# Designing a minibinder against a CxxC-x17-CxxC domain protein

The binder covered a surface of mixed character on its target, a CxxC-x17-CxxC domain-containing protein from Oscillospiraceae. Aromatic side chains from helices, strands and loops lay among charged residues, facing a 93-residue helical minibinder. All structures and binding effects described here were computed rather than measured.

Target sequence: MYEDKTLVCKDCGKEFVFTAGEQEFYASRGTREMFEATCAACGKVARVPFQPREDRPVYCSECFAKMKENG

Starting binder: SPALEALLAADPEFGRLFILFHMILQRVLGGGPEPKALRGMSYSEYIRILEIFRRRIRRYIEENRDRDPELVRDLKETLFFTDMAIFFAKKNQ

This is the structural model for those sequences.
Amino acid sequence: MYEDKTLVCKDCGKEFVFTAGEQEFYASRGTREMFEATCAACGKVARVPFQPREDRPVYCSECFAKMKENG
Amino acid sequence: SPALEALLAADPEFGRLFILFHMILQRVLGGGPEPKALRGMSYSEYIRILEIFRRRIRRYIEENRDRDPELVRDLKETLFFTDMAIFFAKKNQ
């Protein structure tokens, strides 16, 4: 079964804990699901690695780039 | 992708950052309840974690630019969502 592990950061040398719950999430879900969402700005379908909600806008890469320039 | 999964397995610190990235991404961009692993963290802490992750992603992209196009494509996609999460986390503080 998964157990908490103490790891050392390769960049700074500090210790951190990789919890059993994090390990279980990684083993089961961390890289696998893509969801379809409609871009709130242009209406095109975008694929995202999170589950979209009706009350949260999702943006495609083109629209996000424009938002960064204007904002 | 198999190349990204192999990298995550070979670098457990990066693997943990990848997991935290997905949890933070869901919280910031997808909405919904605070995940247990993020309990007590502020949006400032989310941003700090994502900035560390972004730096590691950029390093891996540079290291693999000339030899593993599938890995680089996956890392660039991850970088995009990391940038988006940082942008919106800063706006929502």

At the start, binder helix 2 ran across target F16, F18, F25, Y26 and F50, with binder R16 forming a salt bridge to target E22. Helix 4 covered target Y59 and F64, while R56 and R59 of helix 3 paired with target D11. Every mutation below was made in the binder, on the best design so far.

## 1. Loop residue 35 and helix 4

P35→R, F80→M and N92→R produced a predicted gain and were kept. Both arginines made new contacts, R35 with target F25 and R92 with target R56, despite the like charge. M80 retained the phenylalanine's contact with target S61 but lost F64. The arginines' reach may have outweighed that loss, though no mutation was tested alone.

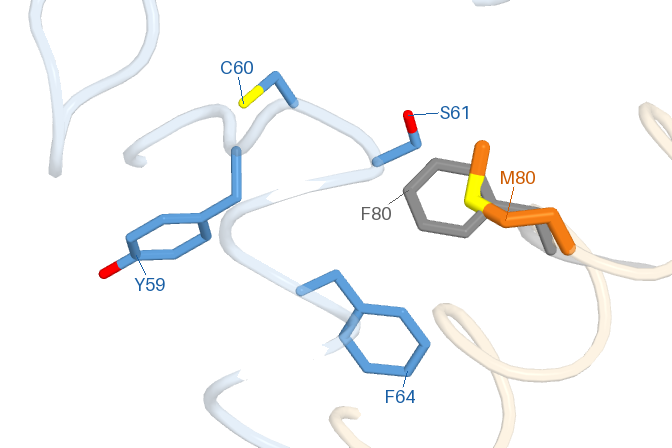
F80→M beside target Y59, S61 and F64, with the old side chain gray, the new one orange and target residues blue. Here and below, any dashes link polar atoms that lie close in one sampled model; a bond that most other predictions lack is treated as absent in the text.

## 2. Positions 25, 48 and 81

With L25→F, R48→Q and F81→L, the modelled interaction became much weaker. The binder could not be placed reliably, so its new contacts were unknown. Previously, L25 had rested on target P49 and F50, and F81 on V48 and P49, while R48 only grazed target K14. Reshaping both hydrophobic side chains around target P49 may have spoiled the fit.

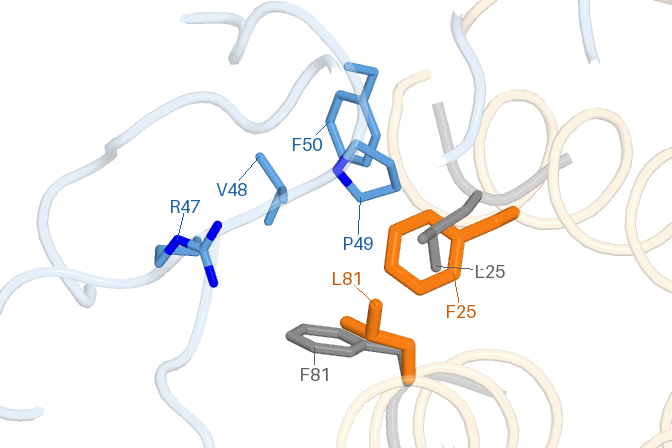
L25→F and F81→L near target V48, P49 and F50.

## 3. Positions 13, 30 and 55

A large predicted loss followed E13→D, G30→E and R55→G, again without a trustworthy bound structure. E13 had touched target C9 and hydrogen-bonded to the K10 backbone, which a shorter aspartate might not reach. G30 had lain near target F50 and D55, possibly an awkward place for an acid. R55 had little target contact, but glycine could have destabilized helix 3.

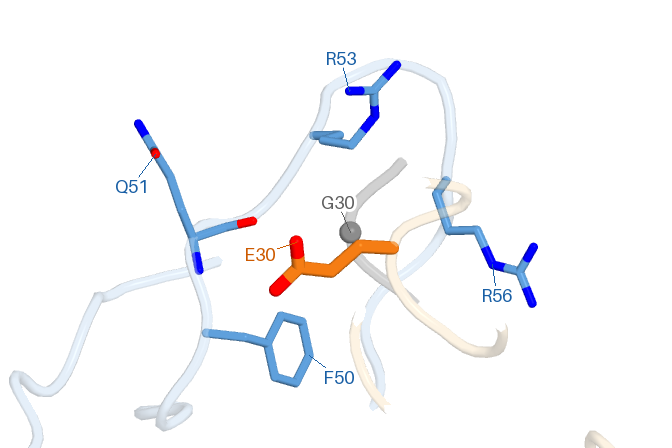
G30→E near target F50, Q51, R53 and R56.

## 4. Positions 13, 29, 30 and 84

E13→Q, L29→Y, G30→Y and M84→Y weakened the modelled interaction and left the binding geometry uncertain. L29 had lain against target F50, and M84 against target F64. Tyrosines here and at position 30 added considerable bulk, so crowding was plausible. Removing the charge at position 13 could not be judged separately.

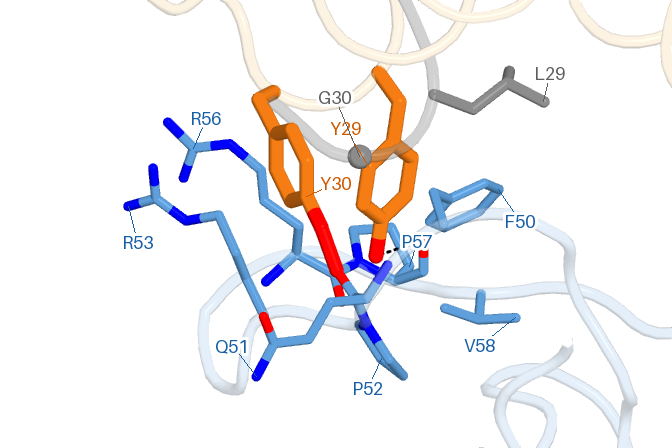
L29→Y and G30→Y near target F50, R53, R56 and P57.

## 5. Positions 3, 15 and 19

The combination A3→P, G15→L and I19→T strengthened the modelled interaction and was carried forward. Where glycine had made no steady contact, L15 reached target F18 and Y26. T19 kept the isoleucine's contacts with those rings and added target E22 and F25. P3 stayed off the interface. Leucine probably filled vacant hydrophobic space, with the smaller threonine fitting alongside.

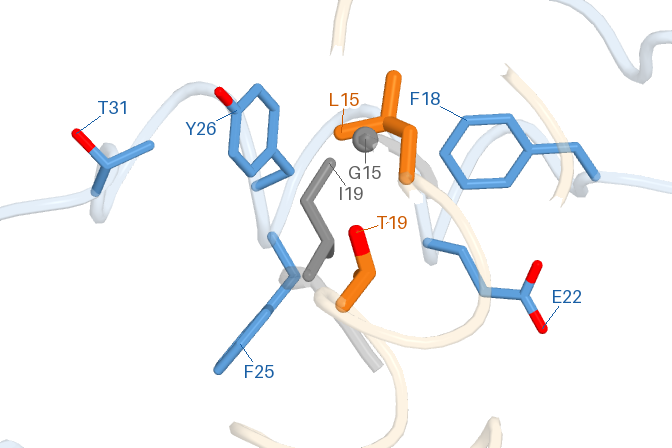
I19→T and G15→L among target F18, E22, F25 and Y26.

## 6. Positions 13, 16 and 84

E13→M, R16→A and M84→L brought a steep predicted loss, with no dependable placement of the binder. R16 had lain over target F16 and F18, hydrogen-bonded to the V17 backbone and paired with E22. Alanine can do little of this, making it a likely cause. However, the contacts of E13 with target C9 and F16, and of M84 with F64, were also at stake.

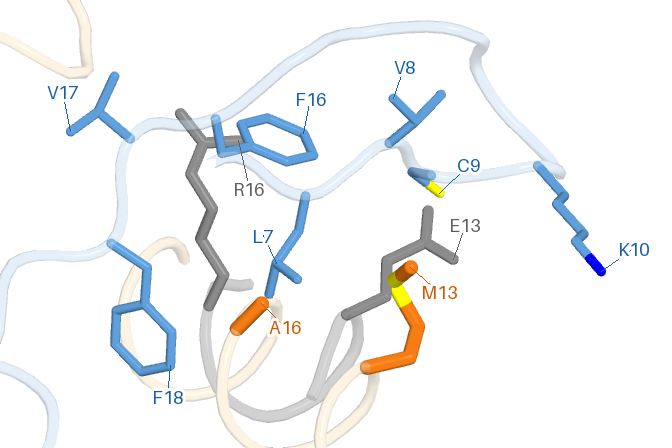
R16→A and E13→M near target C9, F16, V17 and F18.

## 7. Positions 15, 30 and 84

The modelled interaction was far weaker after L15→I, G30→Y and M84→L. I15 still met target F18 and Y26, and L84 still met F64. Y30 reached target V48, F50 and F64, but binder Q26 lost its contact and backbone hydrogen bond with target Q51. The large ring may have displaced its neighbours: added contacts need not mean a better fit.

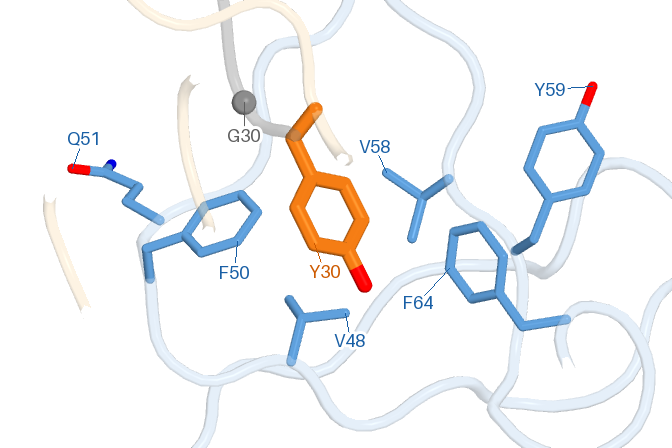
G30→Y beside target V48, F50, Q51 and F64.

## 8. Positions 13, 27, 30 and 52

E13→H, R27→Y, G30→A and I52→D gave a predicted gain and became part of the best design so far. A30 settled against target F50 and R53, which glycine had only brushed. H13 kept target C9 and F16, Y27 preserved a main-chain hydrogen bond to target R56, and D52 made no steady contact. A methyl group may suit the space at position 30, although its contribution was not isolated.

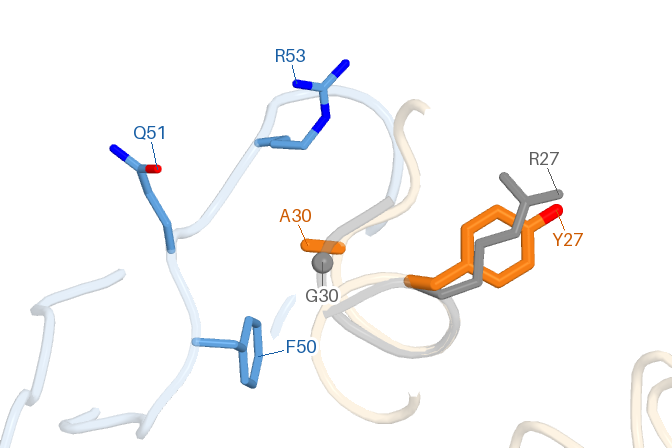
G30→A and R27→Y with target F50, Q51 and R53.

## 9. Positions 22, 25 and 37

Introducing H22→Y, L25→N and A37→S made the modelled interaction much weaker. Y22 extended beyond target F25 to R29 and P49 and hydrogen-bonded to R32. N25, however, kept target F50 but lost P49, and S37 lost alanine's faint contact with target E22. Placing a polar amide on a hydrophobic patch was a plausible cost.

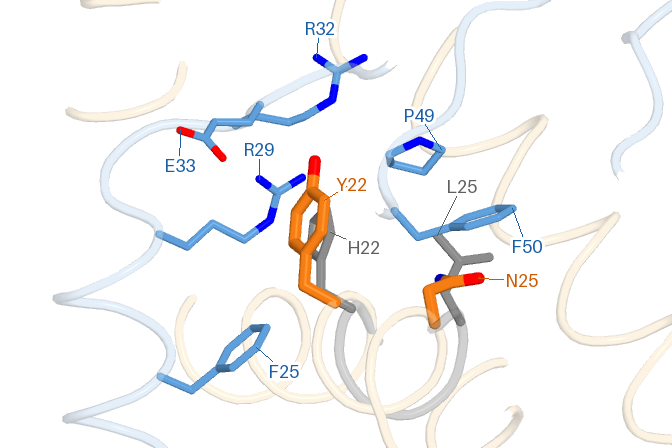
H22→Y and L25→N near target F25, R29, R32, P49 and F50.

## 10. Positions 16, 22 and 35

R16→F, H22→R and R35→S led to a predicted loss. Binder F16 touched target K5, L7 and F18, but lacked the arginine's bonds to V17 and E22. S35 gave up target F25. R22 also left that ring, meeting target Y26 and hydrogen-bonding to the G30 and P49 backbones. These new bonds apparently did not make up for what was removed.

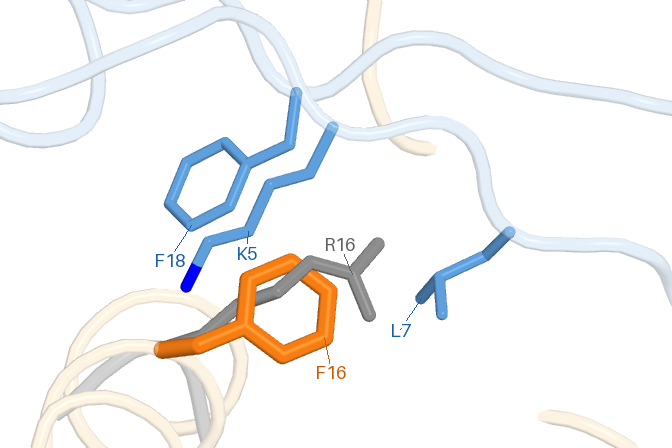
R16→F with target K5, L7 and F18, the old binder laid onto the new pose.

## 11. Positions 37 and 62

With A37→E and E62→R, the modelled interaction grew stronger, and both were retained. Loop residue E37 lay against target G21, whereas alanine had only skimmed E22. Position 62 in helix 3 made no steady target contact before or after. So small a contact change did not clearly explain the gain.

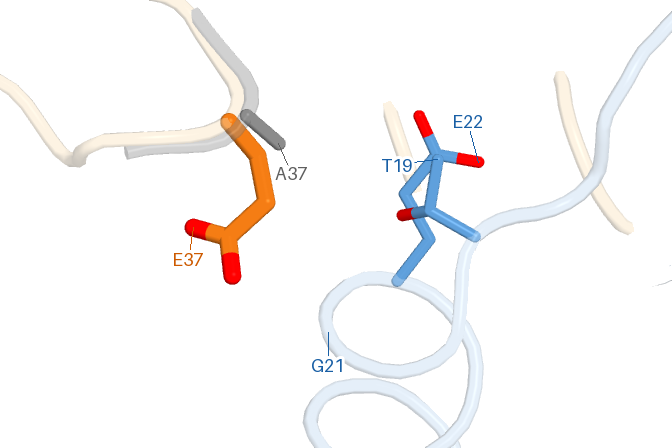
A37→E beside target T19, G21 and E22.

## 12. Positions 23, 56 and 87

M23→V, R56→N and F87→V caused a large predicted loss. V23 kept target F25 but lost E22. N56 could not reproduce the salt bridge to target D11, which had lapsed in design 1 and since returned. V87 retained target F64 but no longer reached M67 or K68. Each shorter side chain surrendered something, so the cost may have been shared.

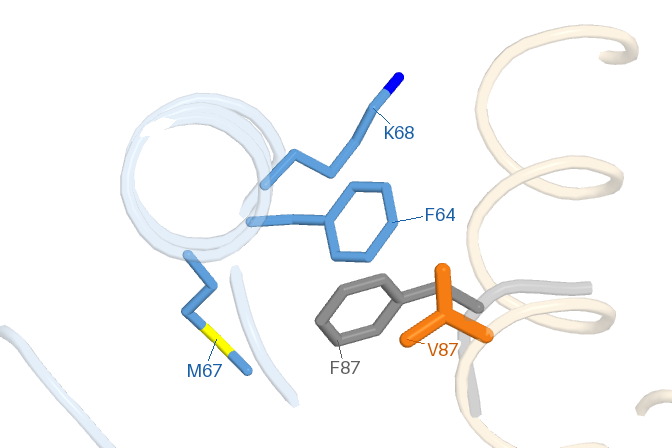
F87→V beside target F64, M67 and K68.

## 13. Positions 15, 30 and 85

The modelled interaction weakened with L15→A, A30→S and A85→G. A15 lost target Y26 and scarcely reached F18, consistent with a need for leucine's bulk. S30 touched target F50 and R53 just as alanine had. Position 85 made no steady target contact, but glycine may have loosened helix 4.

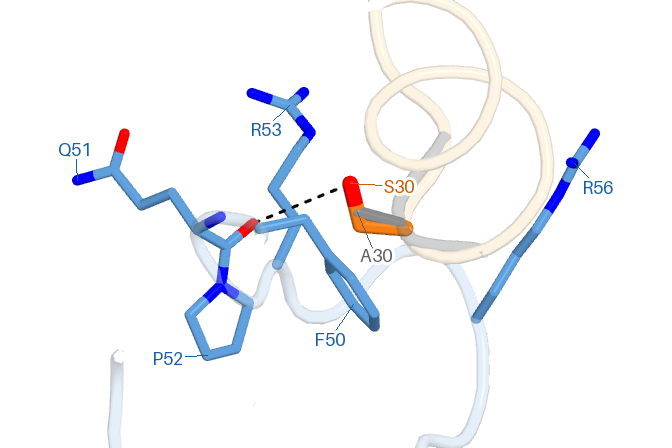
A30→S near target F50, R53 and R56.

## 14. Positions 13, 22 and 29

For H13→E, H22→E and L29→Y, the result was a predicted loss. E13 added a hydrogen bond to the target K10 backbone. E22 exchanged histidine's hydrogen bond to target R29 for salt bridges with R29 and R32. Y29 kept target F50 and reached V58 and Y59. Meanwhile, binder S1, L4 and E5 lost contacts with target T31, suggesting that the local additions came at the expense of helix 1.

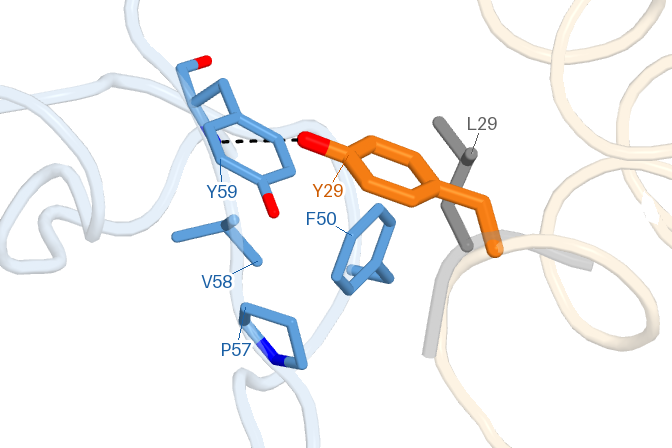
L29→Y beside target F50, V58 and Y59.

## 15. Positions 19, 32 and 92

T19→I, G32→E and R92→A left the modelled interaction weaker. I19 added target Y26 to the threonine's contacts, but E32 lost glycine's main-chain hydrogen bond to target D55, and A92 no longer reached target R56. Binder L25 also came away from target P49 and F50. The losses around this target loop may have outweighed the added contact.

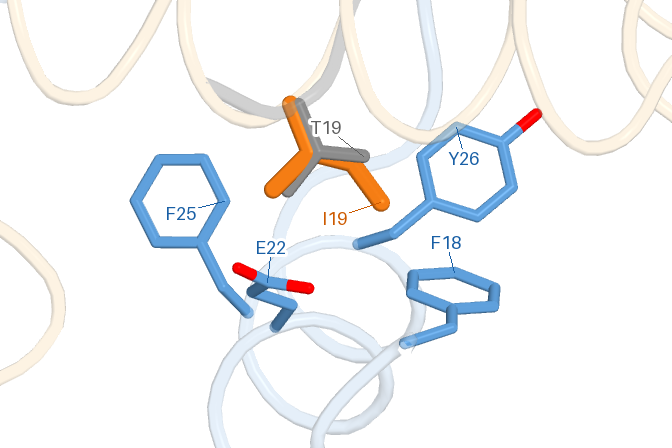
T19→I among target F18, E22, F25 and Y26.

## 16. Positions 22, 32 and 78

A predicted gain came with H22→R, G32→A and T78→I, and all were kept. R22 remained against target F25 and R29, with a hydrogen bond to the G30 backbone replacing histidine's bond to R29. A32 traded the hydrogen bond to target D55 for contact with R53, while I78 stayed off the interface. H22→R had also appeared in design 10, so its accompanying mutations evidently mattered.

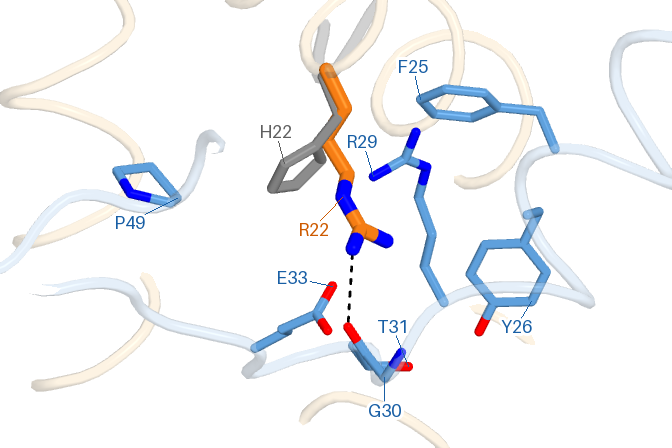
H22→R near target F25, R29 and G30.

## 17. Positions 22, 56 and 92

After R22→D, R56→Y and R92→W, the modelled interaction was weaker. D22 formed a salt bridge with target R29 but lost the hydrogen bond to G30. Y56 gave up the salt bridge to target D11, and W92 only grazed target R56. As in design 14, placing an acid opposite target R29 was not enough for a predicted gain.

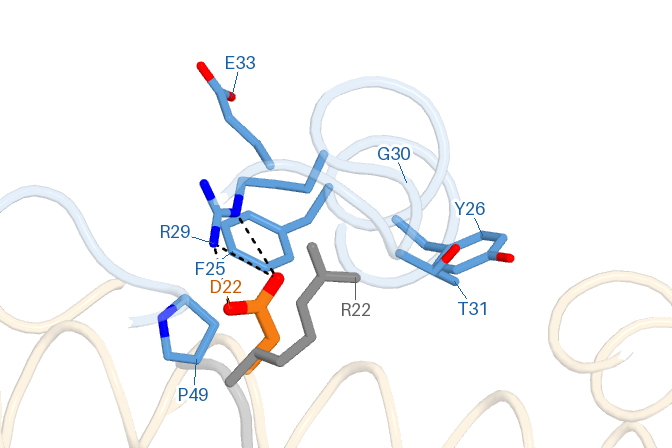
R22→D near target F25, R29 and G30.

## What this target wants from a binder

Design 16 was the best overall, combining the mutations of designs 1, 5, 8, 11 and 16. Its predicted interaction was far stronger than that of the starting binder, and its interface was modelled with confidence.

Final binder: SPPLEALLAADPHFLRLFTLFRMILQYVLAGAPERKELRGMSYSEYIRILEDFRRRIRRYIRENRDRDPELVRDLKEILMFTDMAIFFAKKRQ

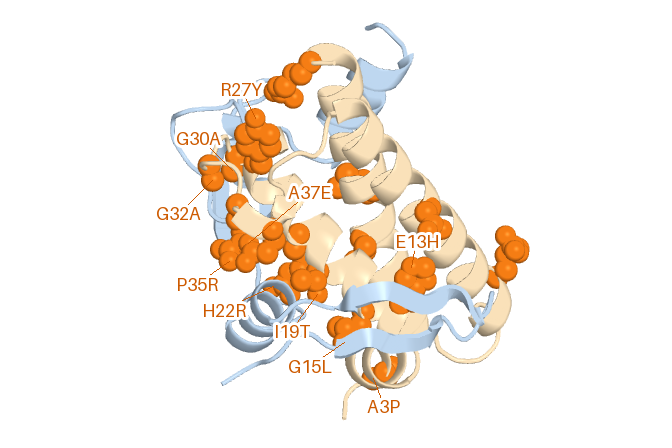
The final complex, with the target pale blue, the binder pale orange and side chains that differ from the start shown as orange spheres.

Because mutations came in groups, individual preferences remained inferences. The predictions favored hydrophobic side chains of well-matched size on the target's aromatic patches. Binder L15 covered target F18 and Y26, with the smaller T19 and flexible M23 beside F25. Binder L25, L29 and a small A30 surrounded target F50. On helix 4, F81 met target V48 and P49, while M84, F87 and F88 together covered Y59, F64, M67 and K68.

The predictions also favored arginine at binder position 16, for target E22 and the V17 backbone, and at 56, which joined R59 in pairing with target D11. Arginines at binder positions 22, 35 and 92 appeared in improved designs despite nearby positive charges, perhaps because their long side chains could lie along the surface.

The predictions argued against tyrosine at binder positions 29 or 30, acids at 22, new glycines within helices, and replacement of L15, R16, L25, R56 or M84. They favored filling small gaps while preserving the hydrophobic contacts and salt bridges already in place.